Side-chain swaps in a minibinder against a ferric uptake regulator

The target was the ferric uptake regulator, a Fur family transcriptional regulator, from Propionispira.

Target sequence: MTVSDLKQIINGKYKMTRQREIVFNSMNNKPHLHFTVEDILDIVHEAHPEIGVATIYRTLQIFIQVGIVQRLDLLNRRAYYEISEQKHHHMICLSCGAIVEVTDEATEEVLNMVKRKKQVLNDFRVVDCQIYFYGYCKNCQAIR

Starting binder sequence: VDRRRRRLRRAAAGADLFAELFFEELREVARRASSPKQRRRLQKLVNKFARKLQKLLAKSDDDDDDDDLERFFSEMDEAIRAILR

Here is the predicted structure of the unmutated complex.
Amino acid sequence: MTVSDLKQIINGKYKMTRQREIVFNSMNNKPHLHFTVEDILDIVHEAHPEIGVATIYRTLQIFIQVGIVQRLDLLNRRAYYEISEQKHHHMICLSCGAIVEVTDEATEEVLNMVKRKKQVLNDFRVVDCQIYFYGYCKNCQAIR
Amino acid sequence: VDRRRRRLRRAAAGADLFAELFFEELREVARRASSPKQRRRLQKLVNKFARKLQKLLAKSDDDDDDDDLERFFSEMDEAIRAILR
């Protein structure tokens, strides 16, 4: 994703400020990395120490609302953020904490099962979902 | 406890959910501050701004929310910087 792509997505609802561009570039230079807010703050502060933590949170909120950042709320861990051009889900190793991306194809059967159960949906309009699988990665399986 | 009422309030105030998560993360940052005095000041700051944000979002339709919120978060950054100085 480029800054130009980001501007097209955002300008329909939000302003694309210089500070928001800086945060985007800090994350987008390392696609598919999972960042804490502190990670982003450290990267941004290398050149832009004037950008504070609250501004970074606001920027992440906007990026989540327009669908270019995914927030990962992991069990017993700090929240992580990633640039994501396509929705995907995650597998988390309970031993080493490795985070593995899962394509929509891998989870489509689960989503379809939920959608087929009309009673589960009732009058609820589903607009998004995030699926986390918890288990053990290949390396940690060999050790157990 | 009325779990249905709490859920409906959270759903009706979707922006409040993001604010709640933000302040939870900011409280974690405050807990890691180097001194007990800074931690107490940051905690008070977080509580003050959480109330201010809640009022701002309660008045929100869809007009000028980004400008007001940007100003709000900029003010918060200035206050945090003053405490950590």
């Amino acid at each position: 994703m480029t800054v130009s792509d980001l501007k097209q997505i955002i300008n329909g609802k939000y302003k694309m400020t210089r500070q928001r561009e800086i945060v985007f570039n800090s994350m987008n230079n390392k696609p598919h990395l999972h960042f804490t807010v502190e990670d982003i703050l450290d990267i941004v502060h290398e050149a832009h120490p004037e950008i504070g933590v609250a501004t970074i949170y606001r920027t992440l909120q906007i990026f989540i609302q327009v669908g270019i950042v995914q927030r990962l709320d992991l069990l017993n861990r700090r929240a992580y953020y990633e640039i994501s051009e396509q929705k995907h889900h995650h597998m988390i190793c309970l031993s080493c904490g490795a985070i593995v991306e899962v394509t929509d194809e891998a989870t489509e059967e689960v989503l379809n099962m939920v959608k087929r159960k009309k009673q589960v949906l009732n009058d609820f309009r589903v607009v998004d979902c995030q699926i986390y699988f918890y288990g053990y990665c290949k390396n940690c399986q060999a050790i157990r | 406890v009325d779990r249905r009422r709490r859920r409906l309030r959270r759903a009706a105030a979707g922006a409040d959910l993001f604010a709640e998560l933000f302040f939870e993360e900011l409280r974690e940052v405050a807990r890691r501050a180097s001194s007990p005095k800074q931690r107490r000041r940051l905690q008070k700051l977080v509580n003050k701004f959480a109330r201010k944000l809640q009022k701002l979002l309660a008045k929100s339709d869809d007009d000028d929310d980004d400008d007001d919120l940007e100003r709000f978060f900029s003010e918060m950054d200035e206050a945090i910087r003053a405490i950590l100085r």

All structures and binding outcomes here are predictions from computer models, not measurements.

Trial 1. Given F22Y/D66F, the variant was expected to fall far short of the starting design in binding the target. Binder F22 had rested against target A54 and Y57, while D66, in a loop, had formed salt bridges with target R20 and R58 and a hydrogen bond to the backbone of target K15. Phenylalanine cannot form such bridges, but the variant could not be placed reliably, and neither swap could be singled out.

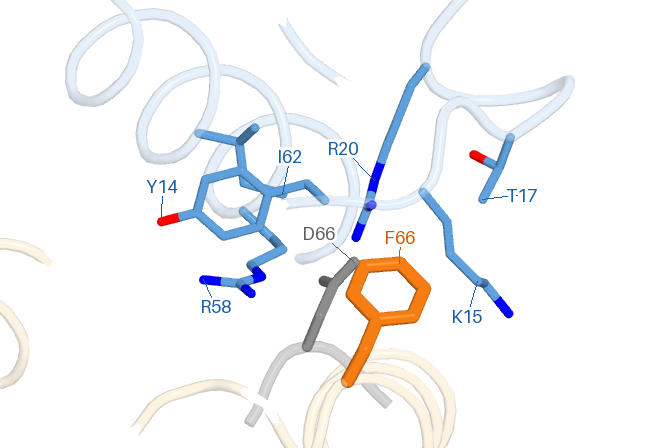
D66F overlaid on the earlier pose, with the old side chain gray, the new one orange and target residues, including K15, R20 and R58, blue. Only one of the repeated predictions is pictured each time, with dashes for its possible hydrogen bonds; the text follows the consensus of the predictions, so the two can differ.

Trial 2. The L21V/L69K variant, set against the starting design, was a weaker predicted binder. In helix 2, valine kept leucine's contact with target R71. In helix 5, lysine still lay against target R58 but brought a positive charge close to it, so repulsion may have contributed.

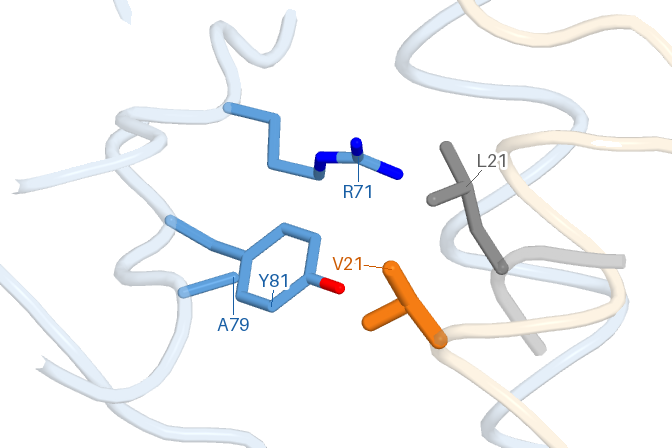
L21V beside target R71, A79 and Y81.

Trial 3. In simulations of the complex, the F22G/L69E variant was predicted to bind more favorably than the starting design, and it became the current lead. Binder E69 kept the packing against target R58 and added salt bridges to target R20 and R58, suggesting that this basic patch suited an acid. Glycine gave up most of the packing at position 22, but the binder shifted and its L26 reached target A54 and Y57. Binder F18 lost contact with target Q61, and binder D66 lost its bridge to R58. The share of each swap was not isolated.

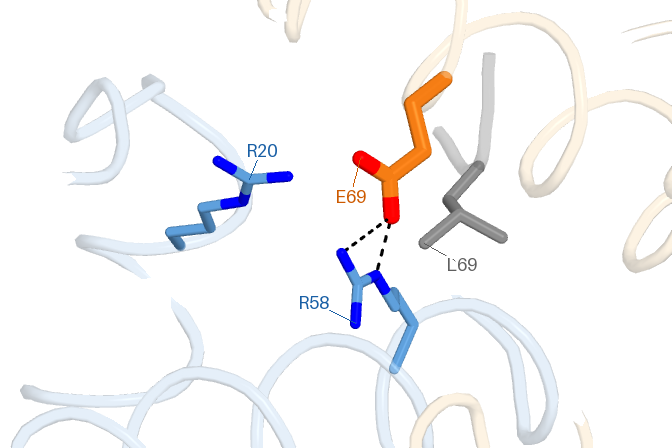
L69E beside target R20 and R58.

Trial 4. With D66P/E69F, binding was expected to fall far below that of the current lead. The swaps removed two carboxylates, both of which had paired with target R20, and one, E69, with target R58 too. No reliable complex emerged, plausibly because the binder no longer complemented those arginines.

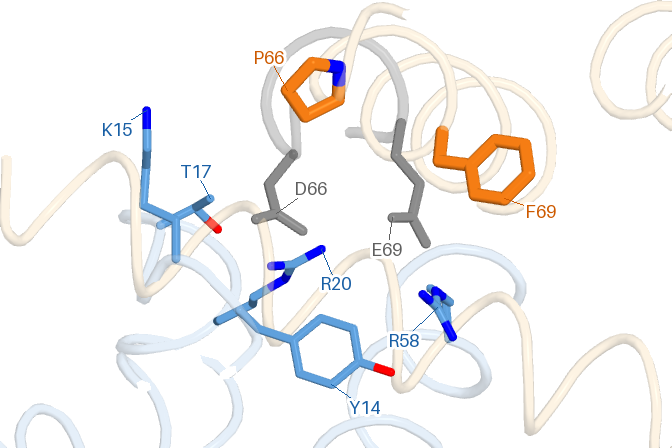
D66P/E69F overlaid on the earlier pose, near target K15, R20 and R58.

Trial 5. Compared with the current lead, the E69F/E70D variant was predicted to be a much weaker binder. F69 touched target R58 but could not replace glutamate's salt bridges. The binder shifted, and D70 paired with target R20 and R58, leaving the site at target T17 and Q19 that E70 had occupied. Binder S74 also lost its hydrogen bond to Q19, so the arginines seemed to have been satisfied at the expense of the neighboring polar site.

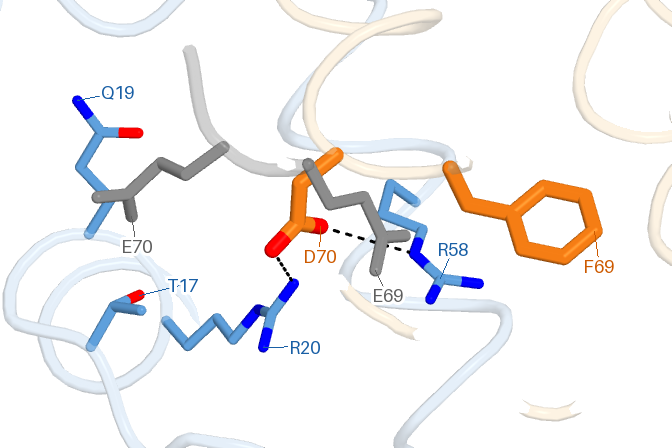
E69F/E70D with target T17, Q19, R20 and R58.

Trial 6. In the modeled complex, the L21V/F73I variant was predicted to bind less favorably than the current lead. Binder residue 21 moved from target R58 to R71. In helix 5, I73 retained phenylalanine's contacts with target A54 and R58 and added T55, but other interactions lapsed, including the bridge from binder D66 to target R20. A branched side chain may have fitted less well than a flat ring, although L21V, shared with trial 2, could also have been responsible.

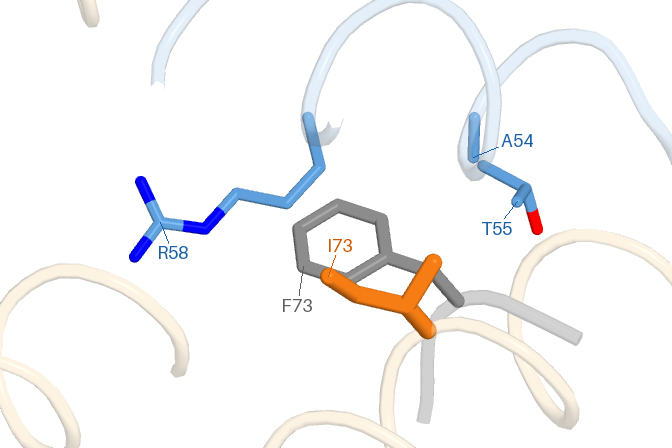
F73I against target A54, T55 and R58.

Trial 7. Given D66P/E70D, the variant was expected to far surpass the current lead in binding, and both swaps were carried forward. D70 kept the contacts with target T17 and Q19 and added hydrogen bonds to the backbone of target R18 and Q19. The shorter acid appeared well placed to cap the start of that helix, where backbone amides lack partners. P66 only grazed the target, but binder D65 and D68 now engaged target K15, perhaps because proline stiffened the loop. Binder E69 kept its bridge to target R20 while losing R58. Each swap had fared badly alongside E69F, which pointed to E69F as the likely liability in trials 4 and 5.

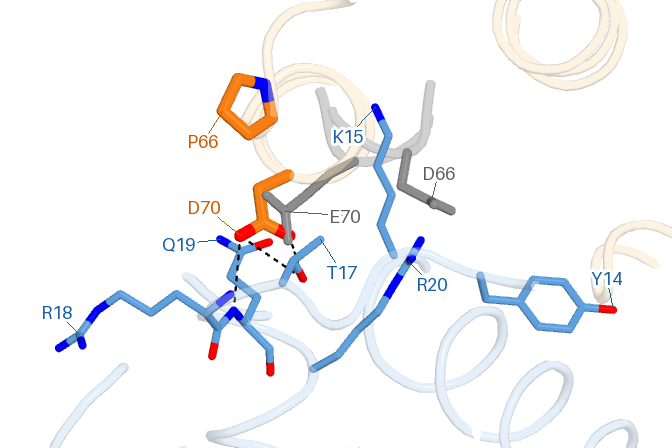
D66P/E70D with target K15, T17, R18, Q19 and R20.

Trial 8. The E69F/M76L variant, set against the new lead, was a far weaker predicted binder. Binder E69 had lain against target K15 and paired with target R20, and binder M76 had contacted target A54. The model found no dependable placement for the variant. The result matched the earlier E69F trials, leaving the effect of leucine at 76 unknown.

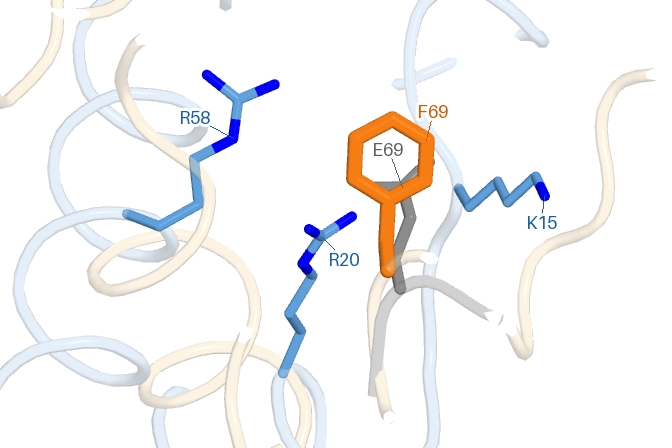
E69F overlaid on the earlier pose, near target K15, R20 and R58.

Trial 9. In simulations, the G22M/E69F variant was predicted to bind far less favorably than the current lead. Methionine packed against target Y57, which glycine had hardly reached, and F69 lay against target R58, but the binder sat in a different pose. The added hydrophobic contact apparently did not offset that rearrangement and the lost bridge to target R20.

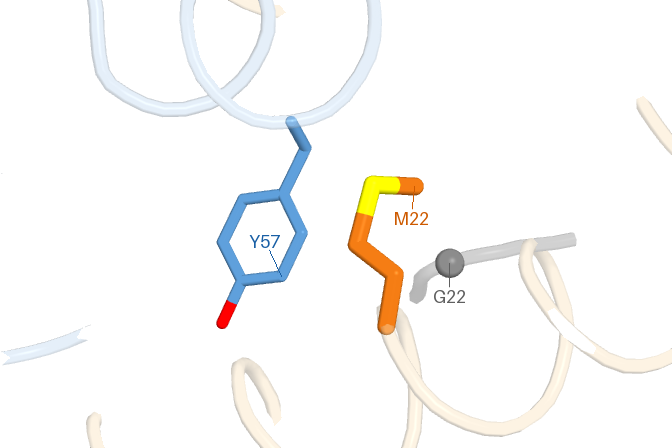
G22M beside target Y57, with the old binder overlaid on the new pose.

Trial 10. With F73H/R81A, the variant was expected to bind far more weakly than the current lead. Histidine met target A54, T55 and R58 just as phenylalanine had, though with a smaller, more polar ring. Alanine removed the packing and backbone hydrogen bond that binder R81 had made with target E50. Target K15 also lost binder D65 and D68 as partners while gaining D64. Either swap could have caused the decline.

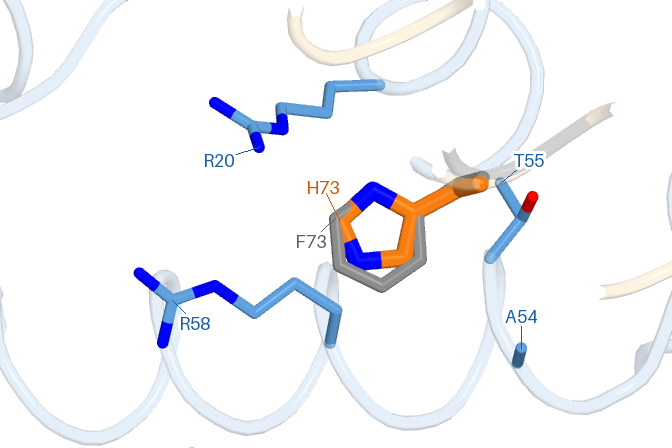
F73H among target R20, A54, T55 and R58.

Trial 11. Relative to the current lead, the L21I/E69M variant was a much poorer binder in the prediction. Binder L21 had made a backbone hydrogen bond to target R58, and binder E69 a salt bridge to target R20. No trustworthy pose was obtained. Methionine is close to glutamate in length but neutral, which suggested that charge mattered at 69, though isoleucine's branching may also have disturbed helix 2.

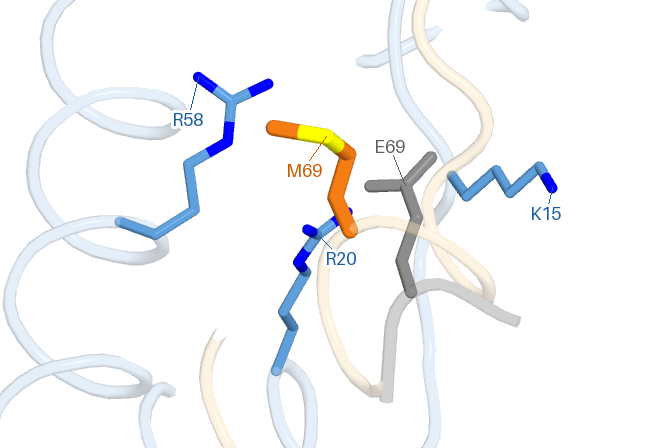
E69M overlaid on the earlier pose, near target K15, R20 and R58.

Trial 12. In the computed complex, the L26Y/F73Y variant was expected to bind much less favorably than the current lead. In helix 3, L26 had covered target V53, A54 and Y57, whereas tyrosine contacted only A54, adding a hydrogen bond to its backbone. Binder Y73 lost the contact with target T55. New salt bridges formed elsewhere, but binder D70 lost its bond to target R18, and binder D65 and D68 released target K15. The larger, hydroxyl-bearing side chains may have fitted this patch poorly.

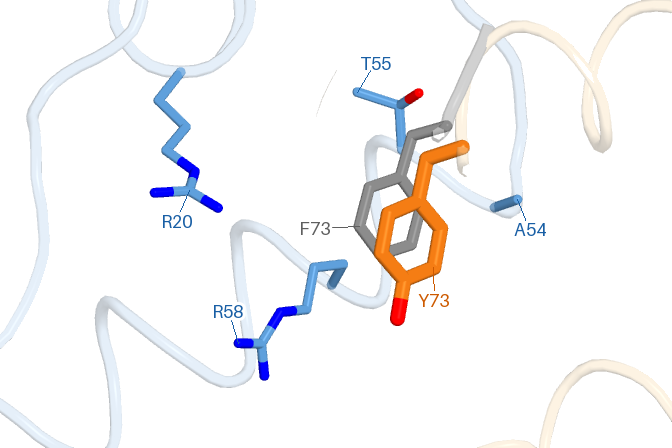
F73Y among target R20, A54, T55 and R58.

Trial 13. Given L21D/D77L, the variant was expected to fall far short of the current lead in binding. Binder D77, in helix 5, had hydrogen-bonded to the target backbone from G52 through T55 and to the T55 side chain, capping the start of another helix. A leucine side chain cannot accept these bonds, which may explain why no convincing complex was found. The new charge at position 21 may have contributed too.

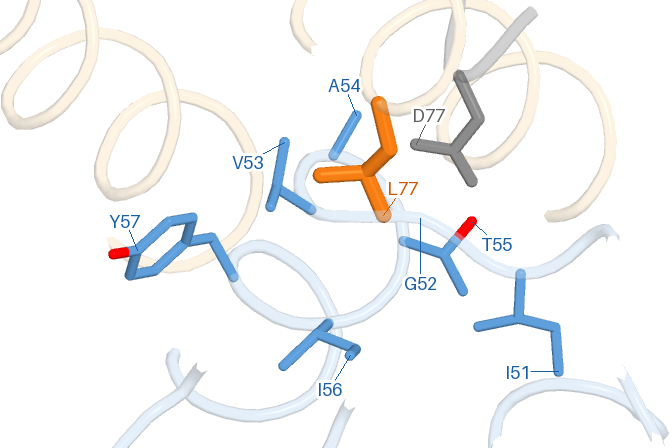
D77L overlaid on the earlier pose, with target I51 through Y57.

Trial 14. The E25L/F73R variant, set against the current lead, was predicted to be a far weaker binder. Binder E25, in helix 3, had leaned on target Y57 and paired with target R71, while binder F73 had covered target A54, T55 and R58. The variant had no reliable pose to inspect, but removing a salt bridge and putting a positive charge near R58 were both plausible costs.

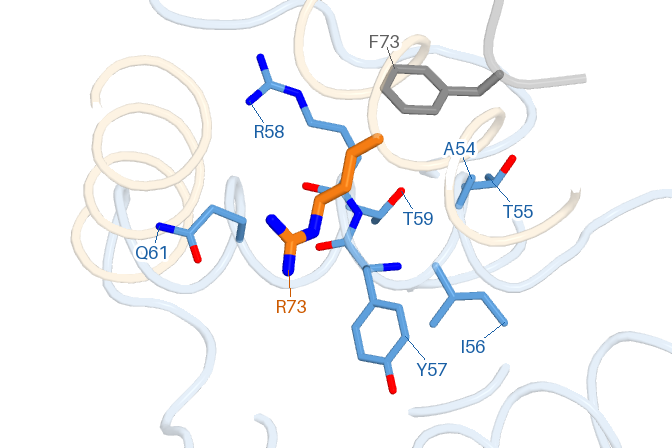
F73R overlaid on the earlier pose, near target A54, T55, Y57 and R58.

Trial 15. In simulations, the S74N/D77P variant was predicted to bind far less favorably than the current lead. Binder S74 had hydrogen-bonded to target Q19, and binder D77 to target G52 through T55. The variant could not be positioned with confidence. Proline removed the capping carboxylate and probably strained helix 5, so asparagine at 74 could not be judged separately.

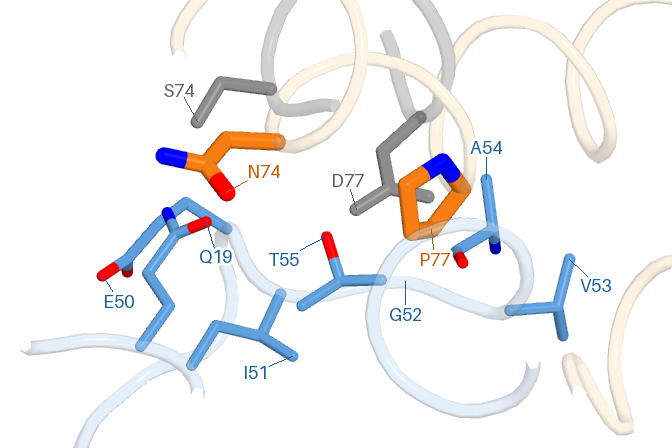
S74N/D77P overlaid on the earlier pose, with target Q19 and E50 through T55.

Trial 16. With E20D/D77P, binding was expected to lag far behind that of the current lead. Binder E20, in helix 2, had only brushed target R58, Q61 and Q65, and aspartate preserved its charge. Again no dependable complex emerged, and the loss of D77's hydrogen bonds, shared with trials 13 and 15, was the likelier cause.

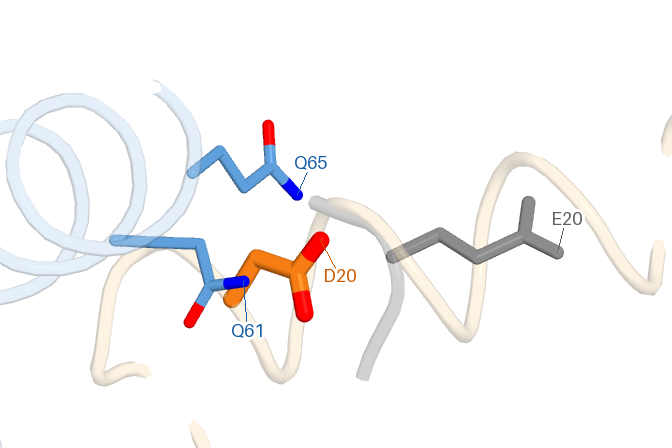
E20D overlaid on the earlier pose, near target Q61 and Q65.

The best design overall came from trial 7. It carried F22G/D66P/L69E/E70D, had a confidently modeled interface and was predicted to bind far better than the starting design.

Final binder sequence: VDRRRRRLRRAAAGADLFAELGFEELREVARRASSPKQRRRLQKLVNKFARKLQKLLAKSDDDDDPDDEDRFFSEMDEAIRAILR

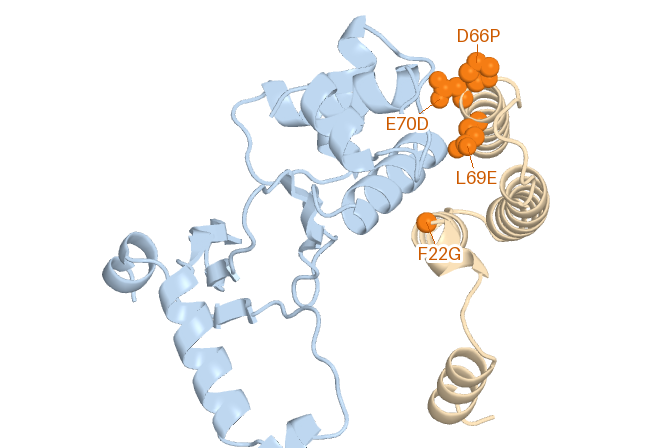
The final complex, with the target pale blue, the binder pale orange and the side chains that differ from the start as orange spheres.

The predictions favored a binder whose helix 5 presented acids to two target helix starts and a basic patch. Aspartate at binder position 77 bonded to the backbone of target G52 through T55, aspartate at 70 to that of target R18 and Q19, and glutamate at 69 paired with target R20. The favored design also had proline at 66, with binder D65 and D68 holding target K15, and needed no side chain at 22. Because swaps came in pairs, these single-position preferences remained inferences.

Around target V53, A54 and Y57, the models favored nonpolar packing from binder L26, F73, M76 and I80. Polar links ran from binder E25, S74 and R81 to target R71, Q19 and E50, respectively. The predictions argued against hydrophobic or positive residues at 69, against leucine or proline at 77, and, less specifically, against replacing L21, L26 or the plain aromatic ring of F73.